User: The target is mitochondrial glutaredoxin-2 from Rotaria: MNAINFQISNNDKRTLINATIIIFRNVFRRITLSANVASSISSNDVLVDKVQQLINNHKVIIFSKTFCPYCIKAKEILGRYKLHDYKIVELDEIPNGNEYQNILEKIIDAKTVPRIFIDGKCIGGCDDTLILHRNGDLEKILKQINTI

The starting binder is a nanobody, numbered sequentially along its chain: QVQLVESGGGSVQAGGSLRLSCAASGKTLNIQIMGWFRQAPGKEREGVAALRVLGGSTYYADSVKGRFTVSLDNAKNTVYLQMNSLKPEDTALYYCAAISSNLDDVLDESNYKYWGQGTQVTVSA

This is the structural model for those sequences.
Amino acid sequence: MNAINFQISNNDKRTLINATIIIFRNVFRRITLSANVASSISSNDVLVDKVQQLINNHKVIIFSKTFCPYCIKAKEILGRYKLHDYKIVELDEIPNGNEYQNILEKIIDAKTVPRIFIDGKCIGGCDDTLILHRNGDLEKILKQINTI
Amino acid sequence: QVQLVESGGGSVQAGGSLRLSCAASGKTLNIQIMGWFRQAPGKEREGVAALRVLGGSTYYADSVKGRFTVSLDNAKNTVYLQMNSLKPEDTALYYCAAISSNLDDVLDESNYKYWGQGTQVTVSA
């Protein structure tokens, strides 16, 4: 007959109960801290995550304004390629367009449009795009990431 | 906001080789061009080699073409300068530099915003 029951002293039972309370208290405190951190997340932090997701989720993305001559020129250069993962964000046509520019300034120290990213890396603005186009580097990287 | 740290300098006899490294840190996402410059005693600083981060185009001063090779490890944000067939006239303090915009004059030091402290290369006859 196998006896599985261990005799536990009163002191051992109190130690086990105290350890259980400490573990439960620490779990509860961690849940409370996680909730407090979540409640302190501002709408600016949500928008930062959205901008970063846009940059990372598209092989080519341009932040643009419809009326900007440099934006028009940059889109014409990019449009010469048959891009299959190309996102255009017209900041003058969305709510919070100015806040998108403030976020771009925070992450890459550049606020102006156009602002172009390829495979999550900033390539710069219109003049940068033109130079990379003329010297063949733009076509090379677009082929390397299979977007043409 | 970008920090550049060179390493790999030292002394070597003529005909030898050295490899310089430059690690970039900080807000590196917008770096478009990284370059190597050198300054010999009593001379002006001159461009040696540069590359475009995107696309990988490389540029060399005529004095080092065929002997020096610039390369980039994107995962480590590190640019390298492989220096082969070294000559006494290659003796200089070598600097890593970077800029956050593309331009055509990639070996012109006046265009570079971020600079390392330099690493000494000495080539004895």
């Amino acid at each position: 007959m196998n006896a599985i029951n261990f005799q536990i002293s009163n002191n051992d039972k109190r130690t086990l109960i105290n350890a259980t309370i400490i573990i439960f208290r620490n779990v509860f405190r961690r849940i409370t801290l996680s909730a407090n951190v979540a409640s302190s997340i501002s709408s600016n932090d949500v928008l930062v995550d959205k901008v970063q997701q846009l940059i990372n989720n598209h092989k080519v993305i341009i932040f643009s304004k419809t009326f900007c001559p440099y934006c028009i020129k940059a889109k014409e250069i990019l449009g010469r390629y048959k891009l299959h993962d190309y996102k255009i964000v017209e900041l003058d046509e969305i709510p919070n367009g100015n806040e998108y520019q403030n976020i771009l300034e925070k992450i890459i120290d550049a606020k102006t449009v156009p602002r172009i990213f390829i495979d999550g890396k900033c390539i710069g603005g219109c003049d940068d795009t033109l130079i990379l186009h003329r010297n063949g580097d733009l076509e090379k990287i677009l082929k390397q990431i299979n977007t043409i | 906001q970008v920090q550049l740290v060179e390493s790999g300098g030292g002394s070597v006899q003529a005909g030898g080789s050295l490899r310089l490294s430059c690690a970039a840190s900080g807000k590196t996402l917008n770096i478009q061009i990284m370059g190597w410059f050198r300054q010999a005693p009593g001379k002006e600083r001159e461009g040696v080699a540069a590359l475009r981060v995107l696309g990988g185009s490389t540029y060399y001063a005529d004095s080092v073409k065929g002997r020096f090779t610039v390369s980039l490890d994107n995962a480590k944000n590190t640019v390298y300068l492989q220096m082969n067939s070294l000559k006494p006239e290659d003796t200089a303090l070598y600097y890593c530099a970077a800029i956050s915009s593309n331009l055509d004059d990639v070996l012109d030091e006046s265009n570079y915003k971020y600079w390392g402290q330099g690493t000494q290369v000495t080539v004895s006859a």

Every structure and outcome here is a computed prediction rather than a laboratory measurement.

The first variant has arginine in place of Lys27, histidine for Leu29, tryptophan for Arg52 and tyrosine for Asn102. On the target, Lys27 meets Lys106 and Asp109, Leu29 meets Ile108, Arg52 pairs with Asp137, and Asn102 touches Asp128, Ile131 and Leu132. Is this bad news for predicted binding?

Expert: Yes, it fares worse, so the starting sequence remains the working design. No reliable placement on the target emerges, and the blame cannot be divided among the swaps.

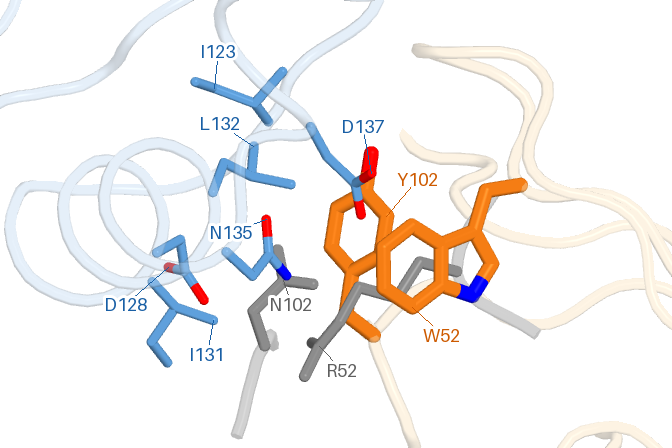
Tyrosine for Asn102 and tryptophan for Arg52 near target Asp128 and Asp137, with old side chains gray, new ones orange and target residues blue. The close-ups each come from a single predicted structure, whose polar contacts are dashed; only those that persist from model to model count as bonds in the text.

User: Gly55, in the binder's CDR2 loop, makes a backbone hydrogen bond to target Lys140. Is alanine in its place deleterious?

Expert: No, it is predicted to be highly advantageous, and Ala55 joins the working design. The hydrogen bond stays, and alanine also rests against target Asp137 and Ile141, although binder Asn102 loses touch with target Ile131. The added methyl group probably fills a small gap beside the target helix.

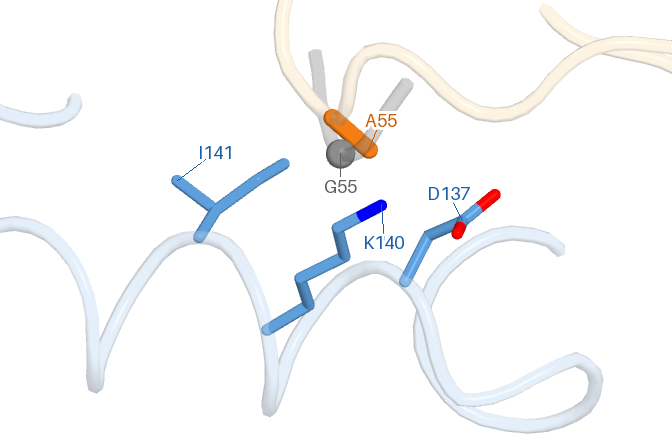
Alanine in place of Gly55, with target Asp137, Lys140 and Ile141.

User: Binder Asn30 lies against target Ile108, while binder Tyr59 grazes target Asn135 and Asp137. With tyrosine in place of Asn30 and asparagine for Tyr59, does predicted binding go up, go down or stay flat?

Expert: Sharply down. The complex is too uncertain to show new contacts. A ring may be too bulky at position 30, or Tyr59 may help support the binder's loop.

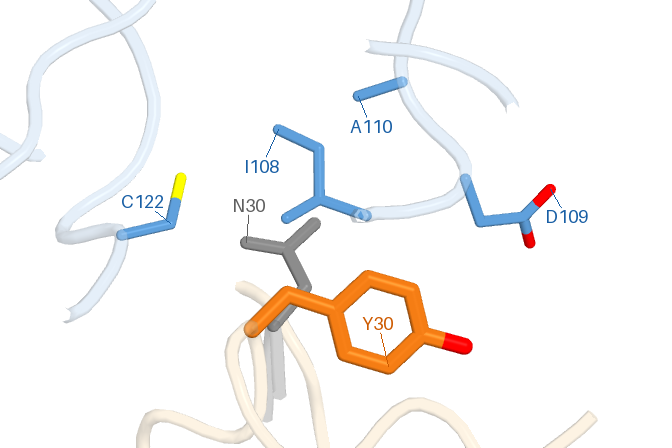
Tyrosine in place of Asn30, with target Ile108, Asp109 and Cys122.

User: Take histidine in place of Asn30, phenylalanine for Leu54, serine for Ala55 and glutamate for Asp104. On the target, Asn30 touches Ile108; Leu54 touches Lys121, Ile123 and Ile141; Ala55 sits against the helix; and Asp104 forms a salt bridge with Arg134. Is this a better binder than the working design?

Expert: No, it is predicted to be far poorer. His30 still meets target Ile108 and Ser55 adds a hydrogen bond to target Asp137, but Phe54 loses target Lys121 and Glu104 loses the salt bridge. Those losses may contribute: keeping a charge does not guarantee keeping its partner when the side chain lengthens.

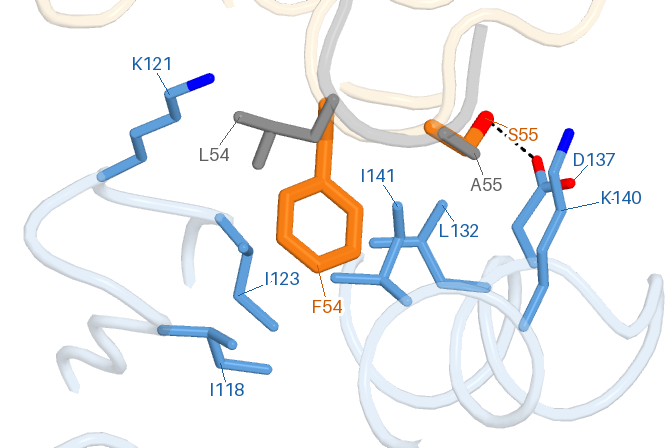
Phenylalanine for Leu54 and serine for Ala55, with target Lys121, Ile123, Asp137 and Ile141.

User: Binder Arg52 pairs with target Asp137, and Leu54 covers target Lys121, Ile123 and Ile141. Is lysine in place of Arg52, with asparagine for Leu54, bad news?

Expert: Yes, very bad news for predicted binding, with no dependable arrangement of the two proteins. Polar asparagine plausibly suits that greasy patch poorly, though the lysine could also contribute.

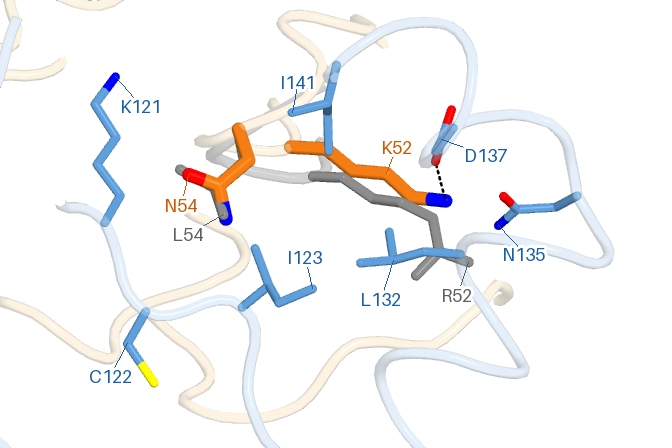
Asparagine for Leu54 and lysine for Arg52, with target Ile123, Asp137 and Ile141.

User: Consider serine in place of Gly26, tryptophan for Lys27, tyrosine for Ala55 and arginine for Ser101. Gly26 has no lasting target partner, Lys27 touches target Asp109, Ala55 nestles by target Asp137 and Ile141, and Ser101 skims target Asp128. Is this deleterious?

Expert: Yes, severely so in the prediction, which cannot place the binder with confidence. Tyrosine may overfill the space that alanine fits, but this variant does not isolate it.

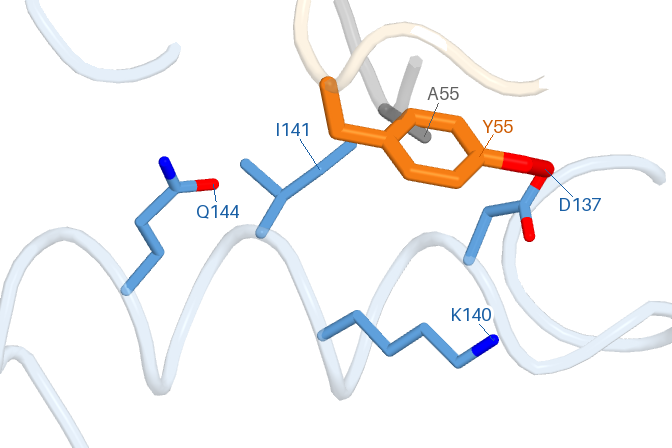
Tyrosine in place of Ala55, with target Asp137, Lys140, Ile141 and Gln144.

User: Up, down or flat: what does histidine alone do in place of Ser101, the CDR3 residue skimming target Asp128?

Expert: Predicted binding is flat, so serine stays. Histidine also only brushes Asp128, and its ring apparently finds nothing more to hold.

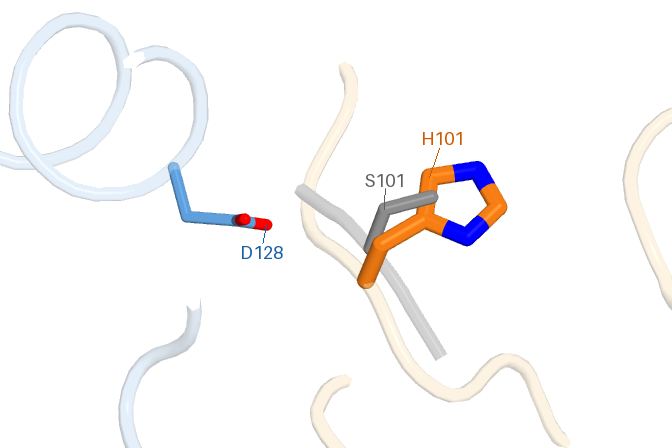
Histidine in place of Ser101, with target Asp128.

User: Now take alanine in place of Gly26, asparagine for Leu54, leucine for Ala55 and threonine for Asn102. Gly26 lacks a steady partner, Leu54 and Ala55 share target Ile141, and Asn102 hydrogen bonds to target Asp128 and touches target Leu132. Is this the better binder?

Expert: No, it is expected to be much poorer, and no trustworthy complex emerges. Asparagine at 54 again accompanies a large drop, which fits a need for a nonpolar residue there without proving it.

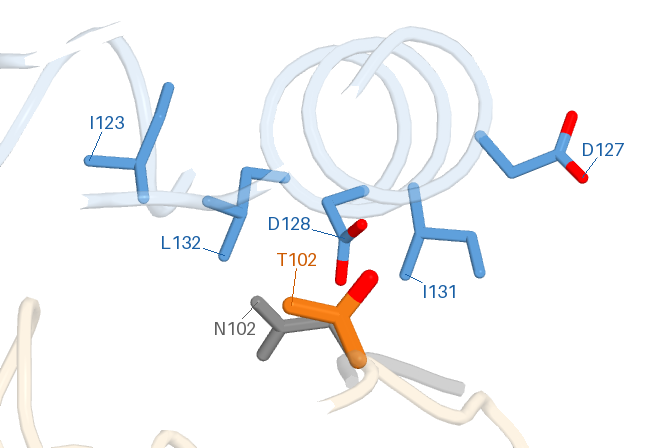
Threonine in place of Asn102, laid onto the earlier design's pose beside target Asp128, Ile131 and Leu132.

User: This variant has tyrosine in place of Leu29, isoleucine for Gln32, glutamate for Ser57 and isoleucine for Leu103. On the target, Leu29 grazes Ile107, Ile108 and Cys122; Gln32 hydrogen bonds to the Cys122 backbone; Ser57 hydrogen bonds to Asp137; and Leu103 brushes Ile131. Is it bad news?

Expert: Yes, predicted binding falls steeply, and the binder shifts. Tyr29 gains contacts including target Ile107 and Phe117, but Ile32 loses the hydrogen bond and Ile103 has no steady partner. Glu57 pairs with target Lys140 while sitting near the negative Asp137, whose contacts with binder Arg52 and Ala55 are lost. Charge repulsion and lost bonds may outweigh the gains.

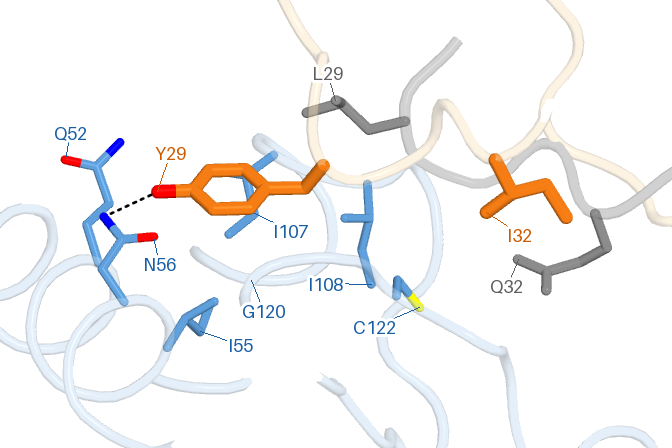
Tyrosine for Leu29 and isoleucine for Gln32, with target Ile107, Ile108 and Cys122.

User: Binder Ser101 skims target Asp128, while Asn102 hydrogen bonds to it and touches target Leu132. Is arginine in place of Ser101, with histidine for Asn102, deleterious?

Expert: No, it is predicted to be advantageous, and both swaps enter the working design. His102 gives up the side-chain hydrogen bond, keeps the backbone one and adds contact with target Ile131. Arg101 only grazes Asp128. The ring may cover this helix better, although the credit belongs to the pair.

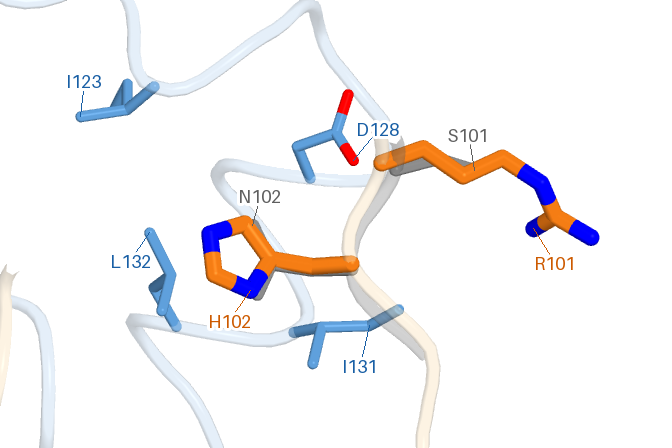
Histidine for Asn102 and arginine for Ser101, with target Asp128, Ile131 and Leu132.

User: Binder Gln32 bonds to the backbone of target Cys122 and touches Ile123 beside it, while Ser57 bonds to target Asp137. With asparagine in place of Gln32 and threonine for Ser57, is predicted binding up, down or flat?

Expert: Up, and both are carried forward. They keep the same partners, so the contacts do not explain the gain. A shorter amide and a branched alcohol might make the same hydrogen bonds with less flexibility to lose.

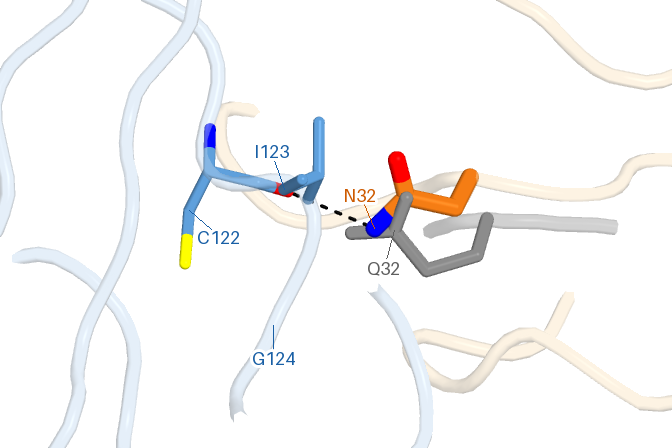
Asparagine in place of Gln32, with target Cys122, Ile123 and Gly124.

User: Binder Leu103 only brushes target Ile131. Does threonine in its place make a better binder than the working design?

Expert: No, they are predicted to be on par, and leucine stays. Threonine touches Ile131 just as lightly, suggesting that this position contributes little.

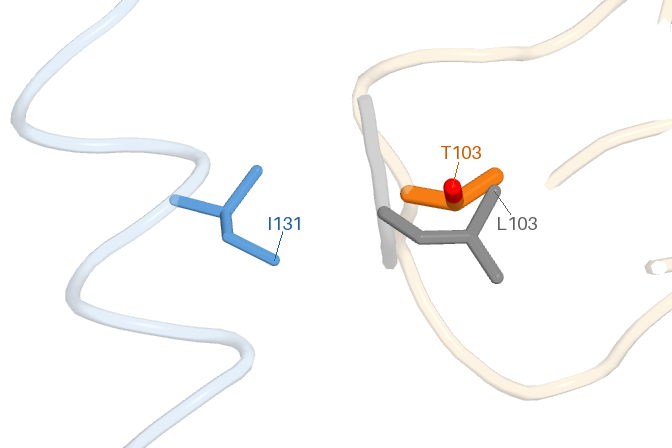
Threonine in place of Leu103, with target Ile131.

User: Is that same threonine in place of Leu103 bad news when combined with isoleucine for Arg52, which forms a salt bridge with target Asp137?

Expert: No, the prediction is neither good nor bad, so the working design stands. Ile52 and Thr103 make only glancing contacts, but binder Arg101 now forms a salt bridge with target Asp128. Either that compensates, or the old bridge was worth little, as is common for charges exposed to water.

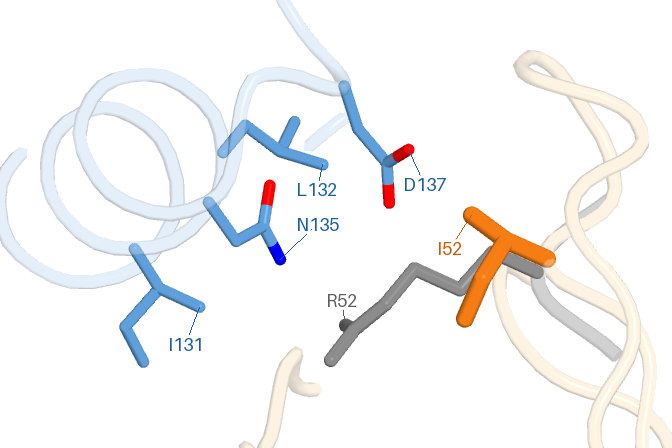
Isoleucine in place of Arg52, with target Leu132, Asn135 and Asp137.

User: Repeat isoleucine for Arg52 and threonine for Leu103, adding glutamine in place of Lys27 and alanine for Ile99. Lys27 bonds to the backbone of target Lys106 and pairs with target Asp109, while Ile99 has no regular target contact. Is this deleterious?

Expert: No, it is predicted to be advantageous, and all four join the working design. Gln27 keeps the Lys106 bond, and binder Lys113 takes over the salt bridge to Asp109. Binder Arg101 pairs with and rests against target Asp128, while binder Asn30 loses touch with target Cys122. Ala99 stays out of steady contact. Since the repeated swaps were neutral together, the gain probably involves Gln27, Ala99 or both.

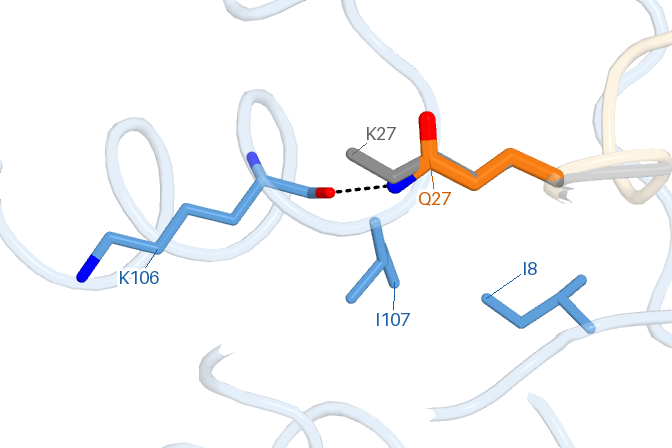
Glutamine in place of Lys27 near target Lys106 and Ile107, with the old binder laid onto the new pose.

User: Binder Asn30 now touches target Ile108 and hydrogen bonds to its backbone, while Thr57 bonds to target Asp137 and Lys140. Up, down or flat for leucine in place of Asn30 and asparagine for Thr57?

Expert: Predicted binding is far down. Asn57 keeps both partners, but Leu30 touches Ile108 without the hydrogen bond. Binder Thr28 and Leu29 also lose their backbone bonds to target Lys121 and Cys122. This suggests that Asn30 helps position the CDR1 loop, though neither swap is tested alone.

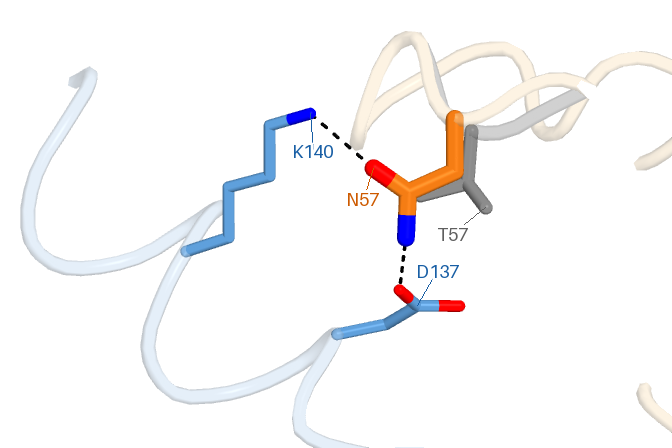
Asparagine in place of Thr57, with target Asp137 and Lys140.

User: Consider aspartate in place of Gly26, glutamate for Ile31, phenylalanine for Thr57 and isoleucine for Arg101. On the target, Gly26 has no steady partner, Ile31 grazes Lys121, Thr57 bonds to Asp137 and Lys140, and Arg101 pairs with Asp128. Is this the better binder?

Expert: No, it is predicted to be far poorer, with no convincing placement. Phenylalanine and isoleucine cannot make the polar side-chain contacts they replace, which may matter, as may the added negative charges.

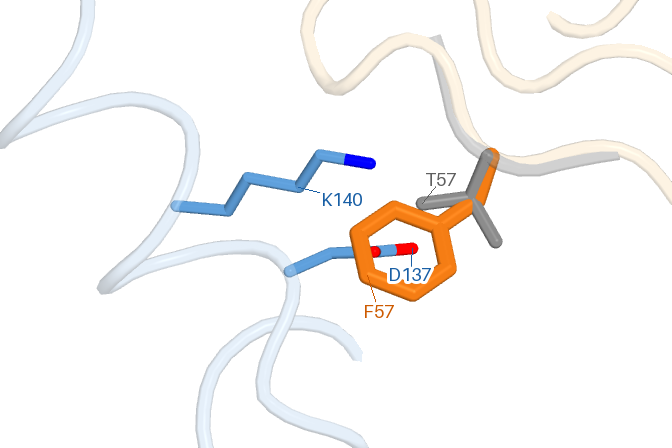
Phenylalanine in place of Thr57, laid onto the earlier design's pose beside target Asp137 and Lys140.

User: Which design is best overall?

Expert: The working design with Gln27, Asn32, Ile52, Ala55, Thr57, Ala99, Arg101, His102 and Thr103, which is predicted to be far better than the start: QVQLVESGGGSVQAGGSLRLSCAASGQTLNINIMGWFRQAPGKEREGVAALIVLAGTTYYADSVKGRFTVSLDNAKNTVYLQMNSLKPEDTALYYCAAASRHTDDVLDESNYKYWGQGTQVTVSA

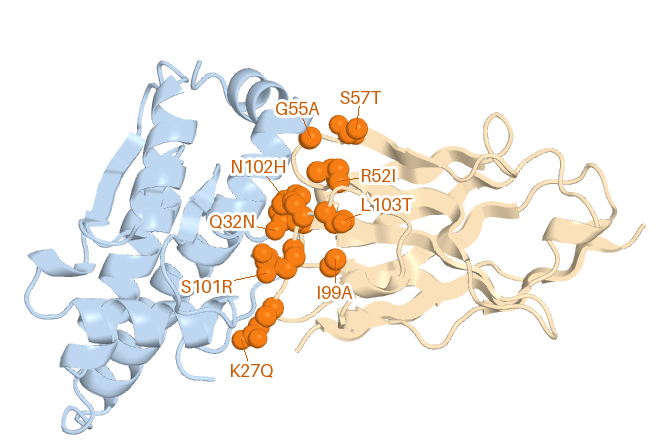
The final complex, with the target pale blue, the binder pale orange and side chains that differ from the start as orange spheres.

User: What does this target want from a binder?

Expert: In CDR2, the predictions favor a small nonpolar residue at 55 against target Asp137 and Ile141; alanine there is the only gain traced to a single swap. Beside it, they favor leucine at 54 on target Lys121 and Ile141, and threonine at 57 bonding to target Asp137 and Lys140.

In CDR1, they favor amides at 27, 30 and 32, which reach the target backbone at Lys106, Ile108 and Cys122. In CDR3, His102 covers target Ile131 and Leu132, while Arg101, Asp104 and Lys113 pair with target Asp128, Arg134 and Asp109, respectively. Positions 52 and 103 tolerate some change.

The predictions lean against bulk at 55, asparagine at 54, replacing Asn30, and acidic or aromatic residues at 57, though each warning comes from variants with several swaps.